The target is a chorismate mutase domain-containing protein from Mycoplasmatota.

Target sequence (residues cited without prefix): MQEIAQLRQSIDEIDKELQRLFIARMETVRSIADVKIAHDLSVYDRERELQVIAANLSRIAGSPYADYYKTFLETVMLLSKEYQKSIVRSAL

Starting antibody Fv (heavy chain H:, light chain L:, each numbered sequentially): VH: EVQLQQSGAELVRPGASVKLSCKASGYTFTRYYMHWVKQTPVHGLEWIGAIDPEDGDPVYNQKFKGKATLTADISSTTAYMELRSLTSEDSAVYFCISVIFSEGKAYWGQGTTLTVSS VL: DIVMTQSPSSLAVSAGEKVTLSCKSSQSLYLSGSKRNLLAWYQQKPGLSPTLLIYWASTRASGVPDRFTGSGSGTDFTLTITSVQAEDLAVYYCKQSLNSQTFGGGTKLEIK

Predicted complex (target, then binder):
């Protein structure tokens, strides 16, 4: 029981870093959306999205966590596109 | 070569509807918004709205909500604007526009003249 | 809505003269995440569709002659034509794209 509690505390510390990095990522996404507004671009770029996924997965080839990370990355990229769409749409 | 080719002039009666088209070629249709603009001597250039061809999501100038409906067909690379319940106030030249600043260009269609007359 | 005010409404000049067209917006057109002012200038010659001259306030569009210069920031913008030519007969419009899109009323340029 104490061993699980200490491992859960380690997860809590990791989660704090994940939160910080997610917020930093979303702030960068906000700036990307502004550039897309200035260029009158759609937020969607399917070919680029597939390239980004492939590049990220190649960095962790052989990891037992690679498939889990792919789902995580796809979710993060979906949220990014939704946020960008809301920003770009409101500027129209 | 990028082109926006608009449908021909229309003469219609009040109360009718019309659907104008804009065929895009020479660029990636789904990467850029398609805009529609109305031109009259009285009001000059007025932005009607824009559509993202990738997901078919339109955004309208509040003045034109209920008047205009924007759609896009990816397979034919054609954008459409339907104008309903036509009145003489809808008589104008209508333009479609794609802005491609990576080429340093904004492409305007040649314009479609709509005349609403009894 | 962002209101765009152009002045003068019209002017006539001799070929070779310098002209300055004004465009003022009711609020700043600067978009911080892009570091650009979202202001464009369009030229519409009689009977033709408008064509892009300047975007992002001061960037000349492809193929536009050097005599056309855009300047200004925030709420005050200027189009300068340093040596007007006969083919410059047109109406000149400014347009903002920061929030929706709003055109100015236009400036008609005539060549004496």
């Amino acid at each position: 029981m104490q061993e699980i509690a200490q491992l859960r505390q380690s997860i809590d510390e990791i989660d704090k870093e994940l939160q910080r990095l997610f917020i930093a990522r979303m702030e960068t996404v906000r700036s990307i959306a502004d550039v897309k507004i200035a260029h009158d671009l759609s937020v969607y770029d399917r070919e680029r999205e597939l390239q980004v996924i492939a590049a990220n997965l190649s960095r962790i080839a052989g990891s037992p966590y690679a498939d889990y990370y792919k789902t995580f990355l796809e979710t993060v990229m979906l949220l990014s596109k939704e946020y960008q769409k809301s920003i770009v749409r409101s500027a129209l | 070569e990028v082109q926006l080719q608009q449908s021909g002039a229309e003469l219609v009666r009040p109360g009718a509807s019309v659907k104008l088209s804009c065929k895009a070629s020479g660029y990636t249709f789904t990467r850029y918004y398609m805009h529609w603009v109305k031109q009259t001597p009285v009001h000059g250039l007025e932005w009607i709205g824009a559509i993202d061809p990738e997901d078919g999501d339109p955004v309208y100038n509040q003045k034109f909500k209920g008047k205009a409906t924007l759609t896009a067909d990816i397979s034919s690379t054609t954008a459409y604007m339907e104008l309903r319940s036509l009145t003489s106030e809808d008589s104008a030249v209508y333009f479609c526009i794609s802005v491609i600043f990576s080429e340093g260009k904004a492409y305007w269609g040649q314009g479609t003249t709509l005349t609403v007359s009894s | 809505d962002i209101v765009m005010t152009q002045s003068p409404s019209s002017l006539a000049v001799s070929a070779g003269e310098k002209v300055t067209l004004s465009c003022k917006s009711s609020q700043s057109l600067y978009l911080s995440g892009s570091k650009r002012n979202l202001l464009a200038w369009y030229q519409q010659k009689p009977g033709l569709s408008p064509t892009l001259l300047i975007y992002w306030a001061s960037t000349r569009a492809s193929g536009v002659p050097d005599r056309f210069t855009g300047s200004g920031s925030g709420t005050d913008f200027t189009l300068t034509i340093t040596s007007v030519q006969a083919e410059d007969l047109a109406v000149y419009y400014c347009k903002q794209s920061l929030n929706s899109q709003t055109f100015g009323g236009g400036t008609k340029l005539e060549i004496k």

All structures and binding effects are computed predictions, not measurements, and may be mistaken.

## Round 1: L:Ser34

In CDR-L1, L:Ser34 rests against the target's helical residues Asp34 and Val35. If L:p.Ser34Ala is introduced, binding is predicted to stay about the same, so the starting design remains the reference. Alanine keeps both contacts, suggesting that the hydroxyl is dispensable.

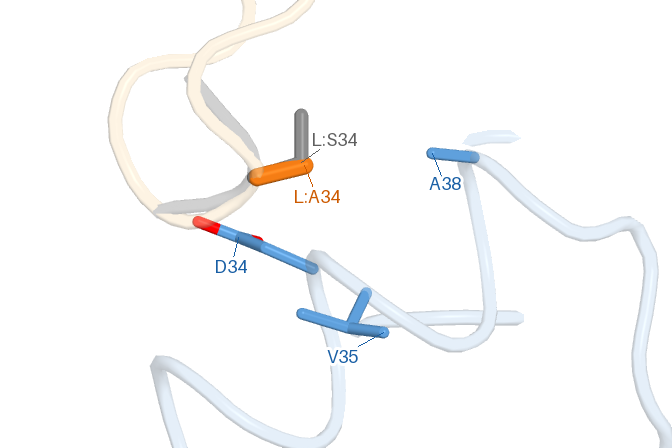
L:p.Ser34Ala beside target Asp34, Val35 and Ala38, with the old side chain gray, the new one orange and the target blue. The close-ups each come from a single predicted structure, whose polar contacts are dashed; the text follows the consensus of the predictions, so the two can differ.

## Round 2: Around CDR-H1

H:p.Tyr33Ser replaces a ring touching Asp40, Leu41, Ser42, Val88 and Leu92, while H:p.Thr30Val and L:p.Leu98Phe alter residues that graze Ser42 and Ala91, respectively. The resulting binder is predicted to be far looser than the reference. No reliable pose emerges. Losing the widely connected tyrosine is a plausible but unisolated cause.

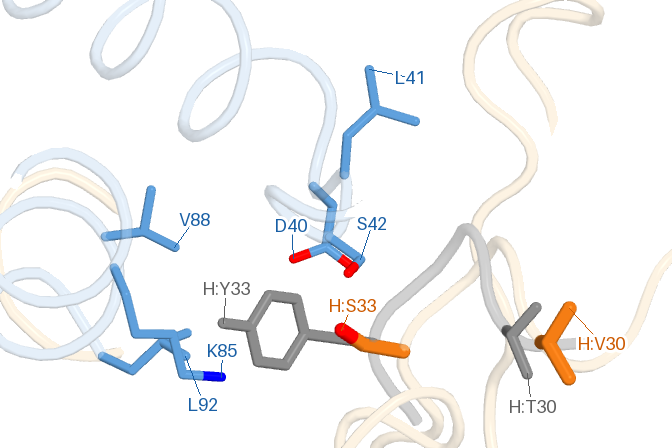
H:p.Tyr33Ser and H:p.Thr30Val, overlaid on the reference pose, near target Asp40, Leu41, Ser42, Val88 and Leu92.

## Round 3: CDR-L1 and CDR-L3

This round combines L:p.Gly33Asp, L:p.Ser34Leu and L:p.Asn99Ser. The glycine's backbone hydrogen-bonds to Asp34, the serine meets Asp34 and Val35, and the asparagine brushes Ser90 and Ala91. Carrying these mutations, the binder is expected to attach much less firmly. Leucine retains the serine's contacts, but L:Asp33 trades the hydrogen bond for a probably repulsive encounter with Asp34, and L:Leu31 leaves Ile37.

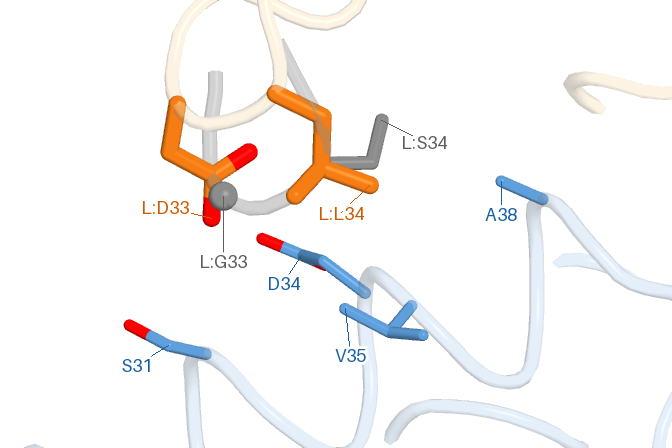
L:p.Ser34Leu and L:p.Gly33Asp with target Ser31, Asp34, Val35 and Ala38.

## Round 4: CDR-H1 and both third loops

H:p.Arg31Ala removes a salt bridge to Asp45 and side-chain hydrogen bonds to the Ser42 and Tyr44 backbone. It accompanies H:p.Val99Asn, which faces Asp40, and H:p.Phe101Tyr and L:p.Asn99Lys, at positions skimming Ala38/His39 and Ser90/Ala91, respectively. Together they push predicted binding upward, and the variant becomes the reference.

H:Ala31 keeps the backbone bond to Ser42, H:Asn99 hydrogen-bonds to Asp40, and H:Tyr101 settles against His39. An amide should suit a carboxylate better than valine does, although no single mutation can be credited.

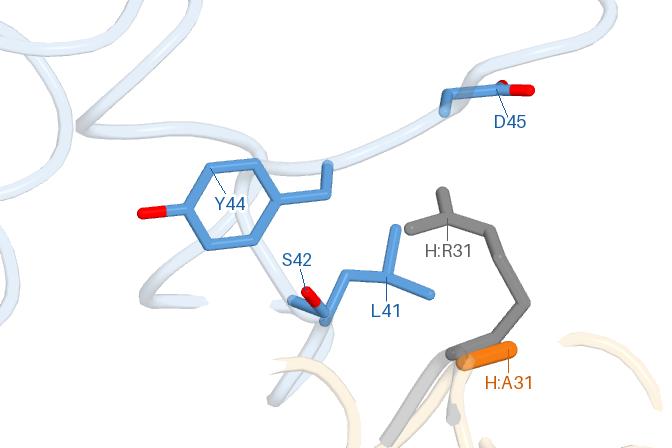
H:p.Arg31Ala with target Leu41, Ser42, Tyr44 and Asp45.

## Round 5: L:Ser34 again

L:p.Ser34Glu replaces the serine lying against Asp34 and Val35. In the computation, it weakens binding. Glutamate additionally reaches Ala38, but the hydrogen bonds from L:Gly33 to Asp34 and from H:Asp55 to Tyr44 disappear. A long, charged side chain may displace this closely fitted loop.

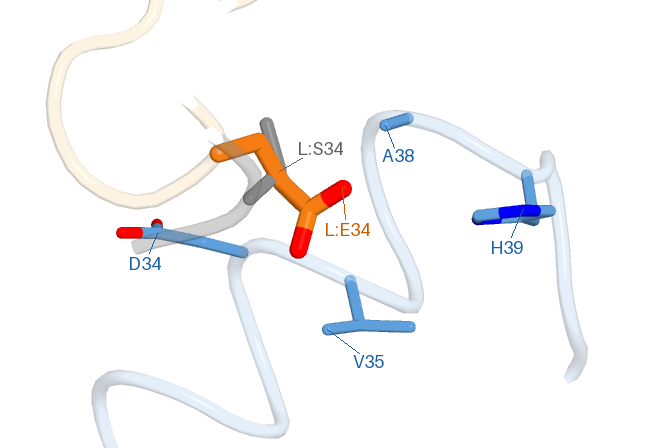
L:p.Ser34Glu with target Asp34, Val35, Ala38 and His39.

## Round 6: CDR-H2, CDR-L1 and CDR-L2

H:Asp57 forms salt bridges with Lys85 and Arg89, L:Leu31 contacts Asp34 and Ile37, and L:Trp56 covers Ala38 and His39 while hydrogen-bonding to the Ala38 backbone. If H:p.Asp57Gln, L:p.Leu31Ala and L:p.Trp56Tyr are introduced, predicted binding falls sharply. The complex cannot be modelled with confidence, so it remains conjecture whether lost charge or lost hydrophobic bulk is responsible.

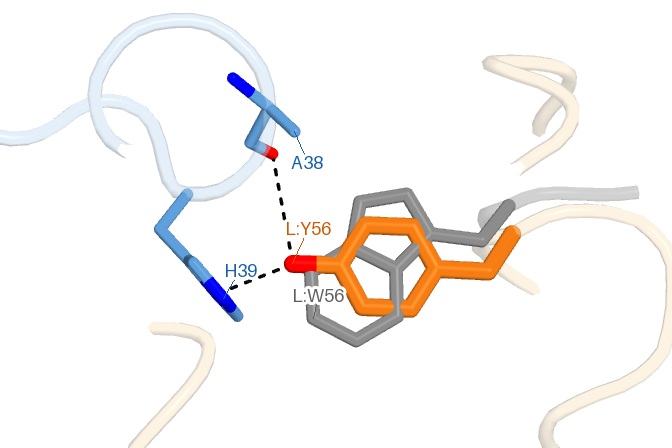
L:p.Trp56Tyr with target Ala38 and His39.

## Round 7: Both second loops

Under evaluation are H:p.Asp52Leu, H:p.Glu54Thr and L:p.Trp56Asn. The aspartate bonds to Ser42 and Lys85, the glutamate lies against Tyr44, and the tryptophan against Ala38 and His39. The result is a looser predicted binder. Leucine touches Ser42 and Tyr44 but cannot reproduce the polar bonds, and the shorter threonine and asparagine scarcely reach their partners. Any of these losses could contribute.

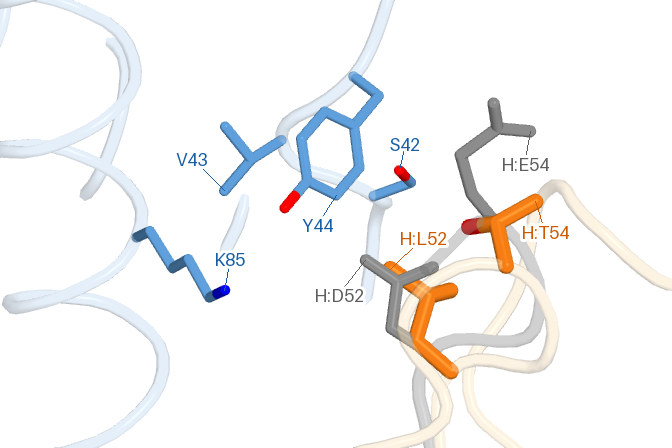
H:p.Asp52Leu and H:p.Glu54Thr with target Ser42, Val43, Tyr44 and Lys85.

## Round 8: H:Glu54

H:p.Glu54Tyr changes a CDR-H2 residue whose only contact is Tyr44. Carrying it, the binder is predicted to attach more firmly and becomes the reference. The partner remains Tyr44, so the gain probably lies in the quality of the contact: an aromatic ring offers a broader, less polar surface than glutamate or threonine.

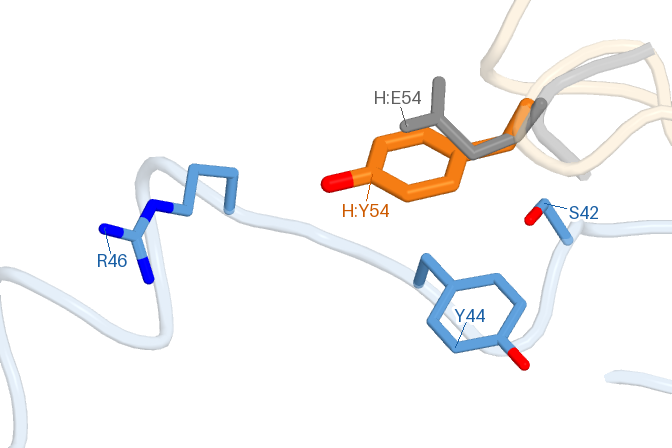
H:p.Glu54Tyr with target Ser42, Tyr44 and Arg46.

## Round 9: Two light-chain loops

L:p.Leu31Met, L:p.Gly33Asp and L:p.Leu98Phe alter, in order, the packing against Asp34 and Ile37, the backbone bond to Asp34, and a marginal contact with Ala91. The combination pushes computed binding downward. Methionine preserves leucine's contacts, phenylalanine stays peripheral, and L:Lys99 gains contacts with Ser90 and Ala91. The likeliest liability is L:Asp33, again close to the like-charged Asp34.

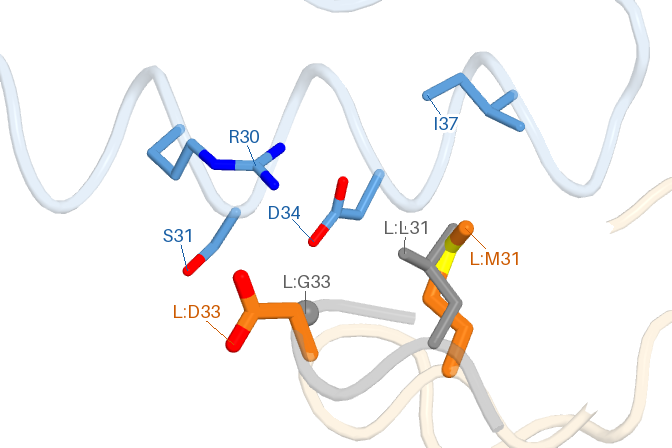
L:p.Gly33Asp and L:p.Leu31Met with target Arg30, Ser31, Asp34 and Ile37.

## Round 10: Four CDR positions

H:p.Tyr32Asn, H:p.Val59Gln, H:p.Tyr101Ser and L:p.Trp56Asn replace residues resting on Leu41, Arg89/Leu92, His39 and Ala38/His39, respectively. The calculation predicts much weaker binding. The new heavy-chain residues hydrogen-bond to Asp40, Arg89 and His39, but L:Asn56 has no stable contact and H:Pro58 loses its backbone bond to Arg89. The added polar bonds apparently cannot repay the removal of three aromatic side chains.

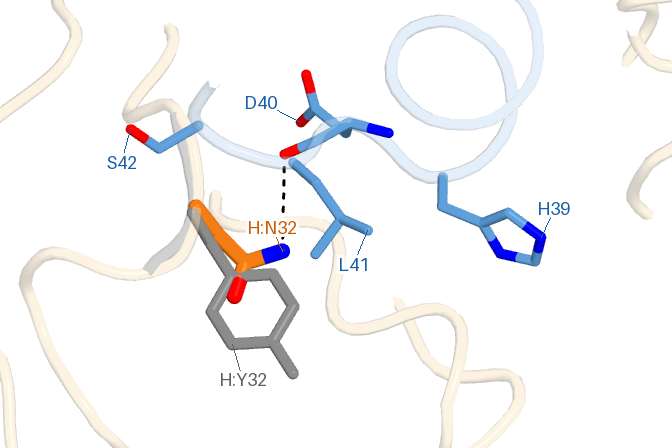
H:p.Tyr32Asn with target His39, Asp40, Leu41 and Ser42.

## Round 11: L:Gly33

L:Gly33 binds Asp34 through its backbone. If L:p.Gly33Asp is introduced alone, binding is expected to weaken. Aspartate touches Ser31 and Asp34, but the hydrogen bond is gone and two negative charges sit together. This mutation therefore suffices for a predicted loss, probably through repulsion or reduced backbone flexibility, and may partly explain rounds 3 and 9.

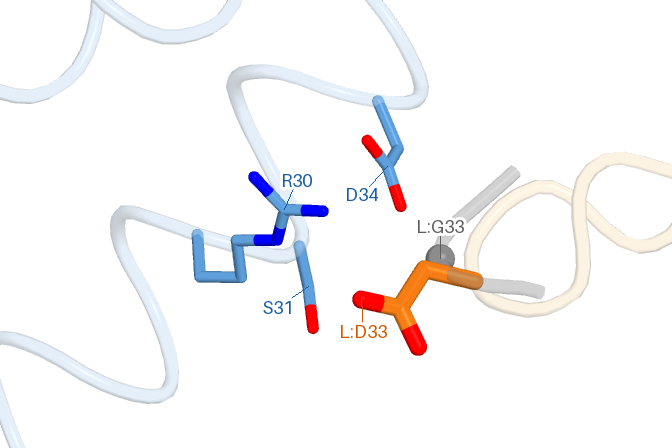
L:p.Gly33Asp with target Arg30, Ser31 and Asp34.

## Round 12: CDR-H2, CDR-H3 and CDR-L1

H:p.Asp57Leu replaces the partner of Lys85 and Arg89, and H:p.Tyr101Phe the ring against His39. They come with L:p.Leu31Phe, at Asp34 and Ile37, and L:p.Ser32Gly, at the fringe of Asp34. The variant is modelled as a far looser binder. Both phenylalanines maintain the packing, while glycine makes no lasting contact. Leucine forfeits both salt bridges and H:Asp52 loses its own to Lys85, so poorer charge pairing is a likely contributor.

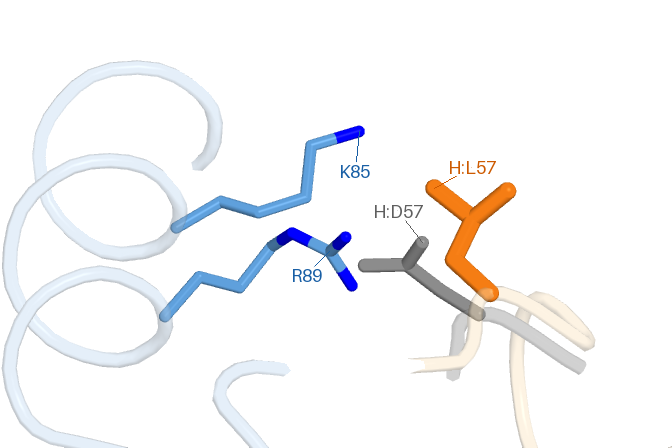
H:p.Asp57Leu with target Lys85 and Arg89.

## Round 13: H:Pro58, H:Asn99 and L:Ser34

The mutations are H:p.Pro58Trp, H:p.Asn99Tyr and L:p.Ser34Lys. Proline bonds to Arg89 through its backbone, asparagine bonds to Asp40, and serine touches Asp34 and Val35. With all three, the binder is predicted to attach far less firmly. Tryptophan keeps the backbone bond, but tyrosine merely leans on Asp40. Lysine finds no steady partner despite the nearby acid, and L:Gly33 releases Asp34, consistent with limited room in CDR-L1.

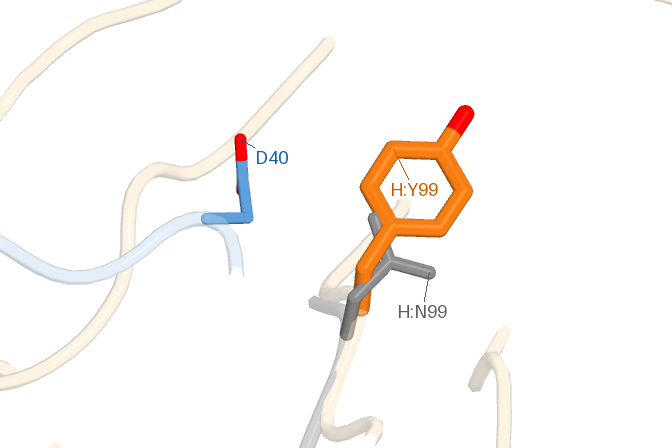
H:p.Asn99Tyr with target Asp40.

## Round 14: L:Ser34 and CDR-L3

L:p.Ser34Ala, beside Asp34 and Val35, returns with L:p.Leu98Tyr and L:p.Gln101Trp. The leucine only grazes Ala91, and the glutamine has no persistent contact. The set pushes predicted binding upward and becomes the reference.

Alanine keeps its contacts, the new rings just brush Ala91 and Asp40, and L:Lys99 now bonds to the Ser90 backbone and touches Ala91. Alanine's earlier neutrality points toward CDR-L3, but the same lysine contacts arose in round 9, so the contacts do not fully explain the gain.

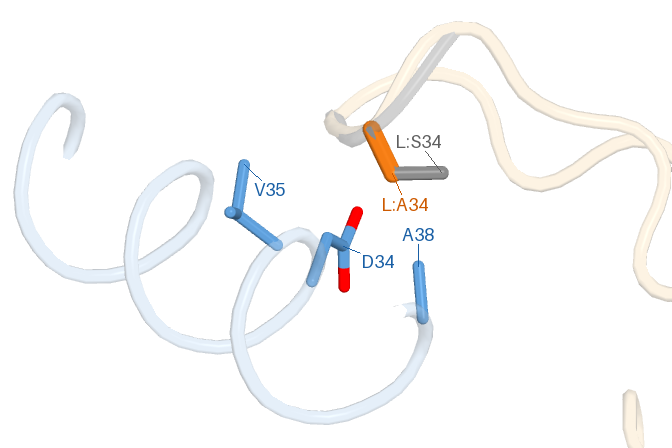
L:p.Ser34Ala with target Asp34, Val35 and Ala38.

## Round 15: Near Ile37 and Ala38

L:p.Leu38Gly removes a CDR-L1 side chain lying on Ala38, while L:p.Arg36Lys and L:p.Ser97Ala alter residues that skim Ala38 and Ile37, respectively. In the computation, binding weakens greatly. Glycine makes no stable contact, L:Leu31 shifts from Asp34 toward Ala38, and L:Ser100 loses its bond to the Leu92 backbone. A cavity left by the leucine could account for this rearrangement.

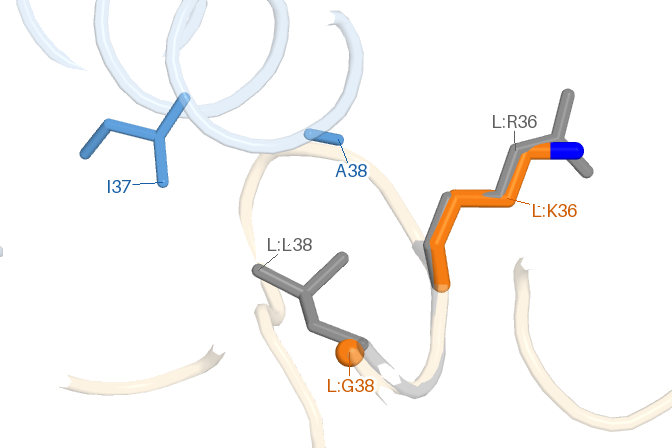
L:p.Leu38Gly and L:p.Arg36Lys with target Ile37 and Ala38.

## The final design

The best design is that of round 14, which accumulates the mutations of rounds 4, 8 and 14. It has a confidently modelled interface and is predicted to bind far better than the starting antibody.

Final sequence: VH: EVQLQQSGAELVRPGASVKLSCKASGYTFTAYYMHWVKQTPVHGLEWIGAIDPYDGDPVYNQKFKGKATLTADISSTTAYMELRSLTSEDSAVYFCISNIYSEGKAYWGQGTTLTVSS VL: DIVMTQSPSSLAVSAGEKVTLSCKSSQSLYLSGAKRNLLAWYQQKPGLSPTLLIYWASTRASGVPDRFTGSGSGTDFTLTITSVQAEDLAVYYCKQSYKSWTFGGGTKLEIK

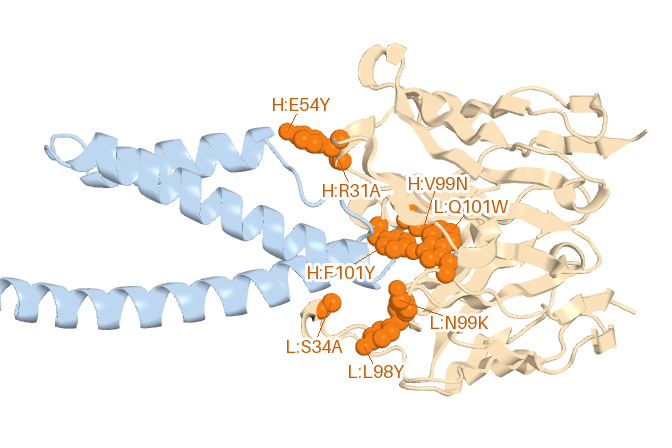
The final complex, with the target pale blue, the binder pale orange and side chains differing from the start as orange spheres.

The predictions favor aromatic residues along the target's His39–Tyr44 stretch: H:Tyr32, H:Tyr33, H:Tyr101 and, with the most direct evidence, H:Tyr54 against Tyr44. Asp40 appears to suit hydrogen-bond donors such as H:His35 and H:Asn99, while Lys85 and Arg89 call for the acidic cluster of H:Asp52, H:Asp55 and H:Asp57. The helix around Ile37 and Ala38 takes hydrophobic cover from L:Leu31, L:Leu38 and L:Trp56, and CDR-L3 holds the backbone of Ser90–Leu92.

Near Asp34, the predictions favor glycine at L:33 and a small neutral residue at L:34, with acids avoided at both. They also argue against neutralizing the acidic cluster or exchanging large packing residues for small ones, although those conclusions rest on combined mutations.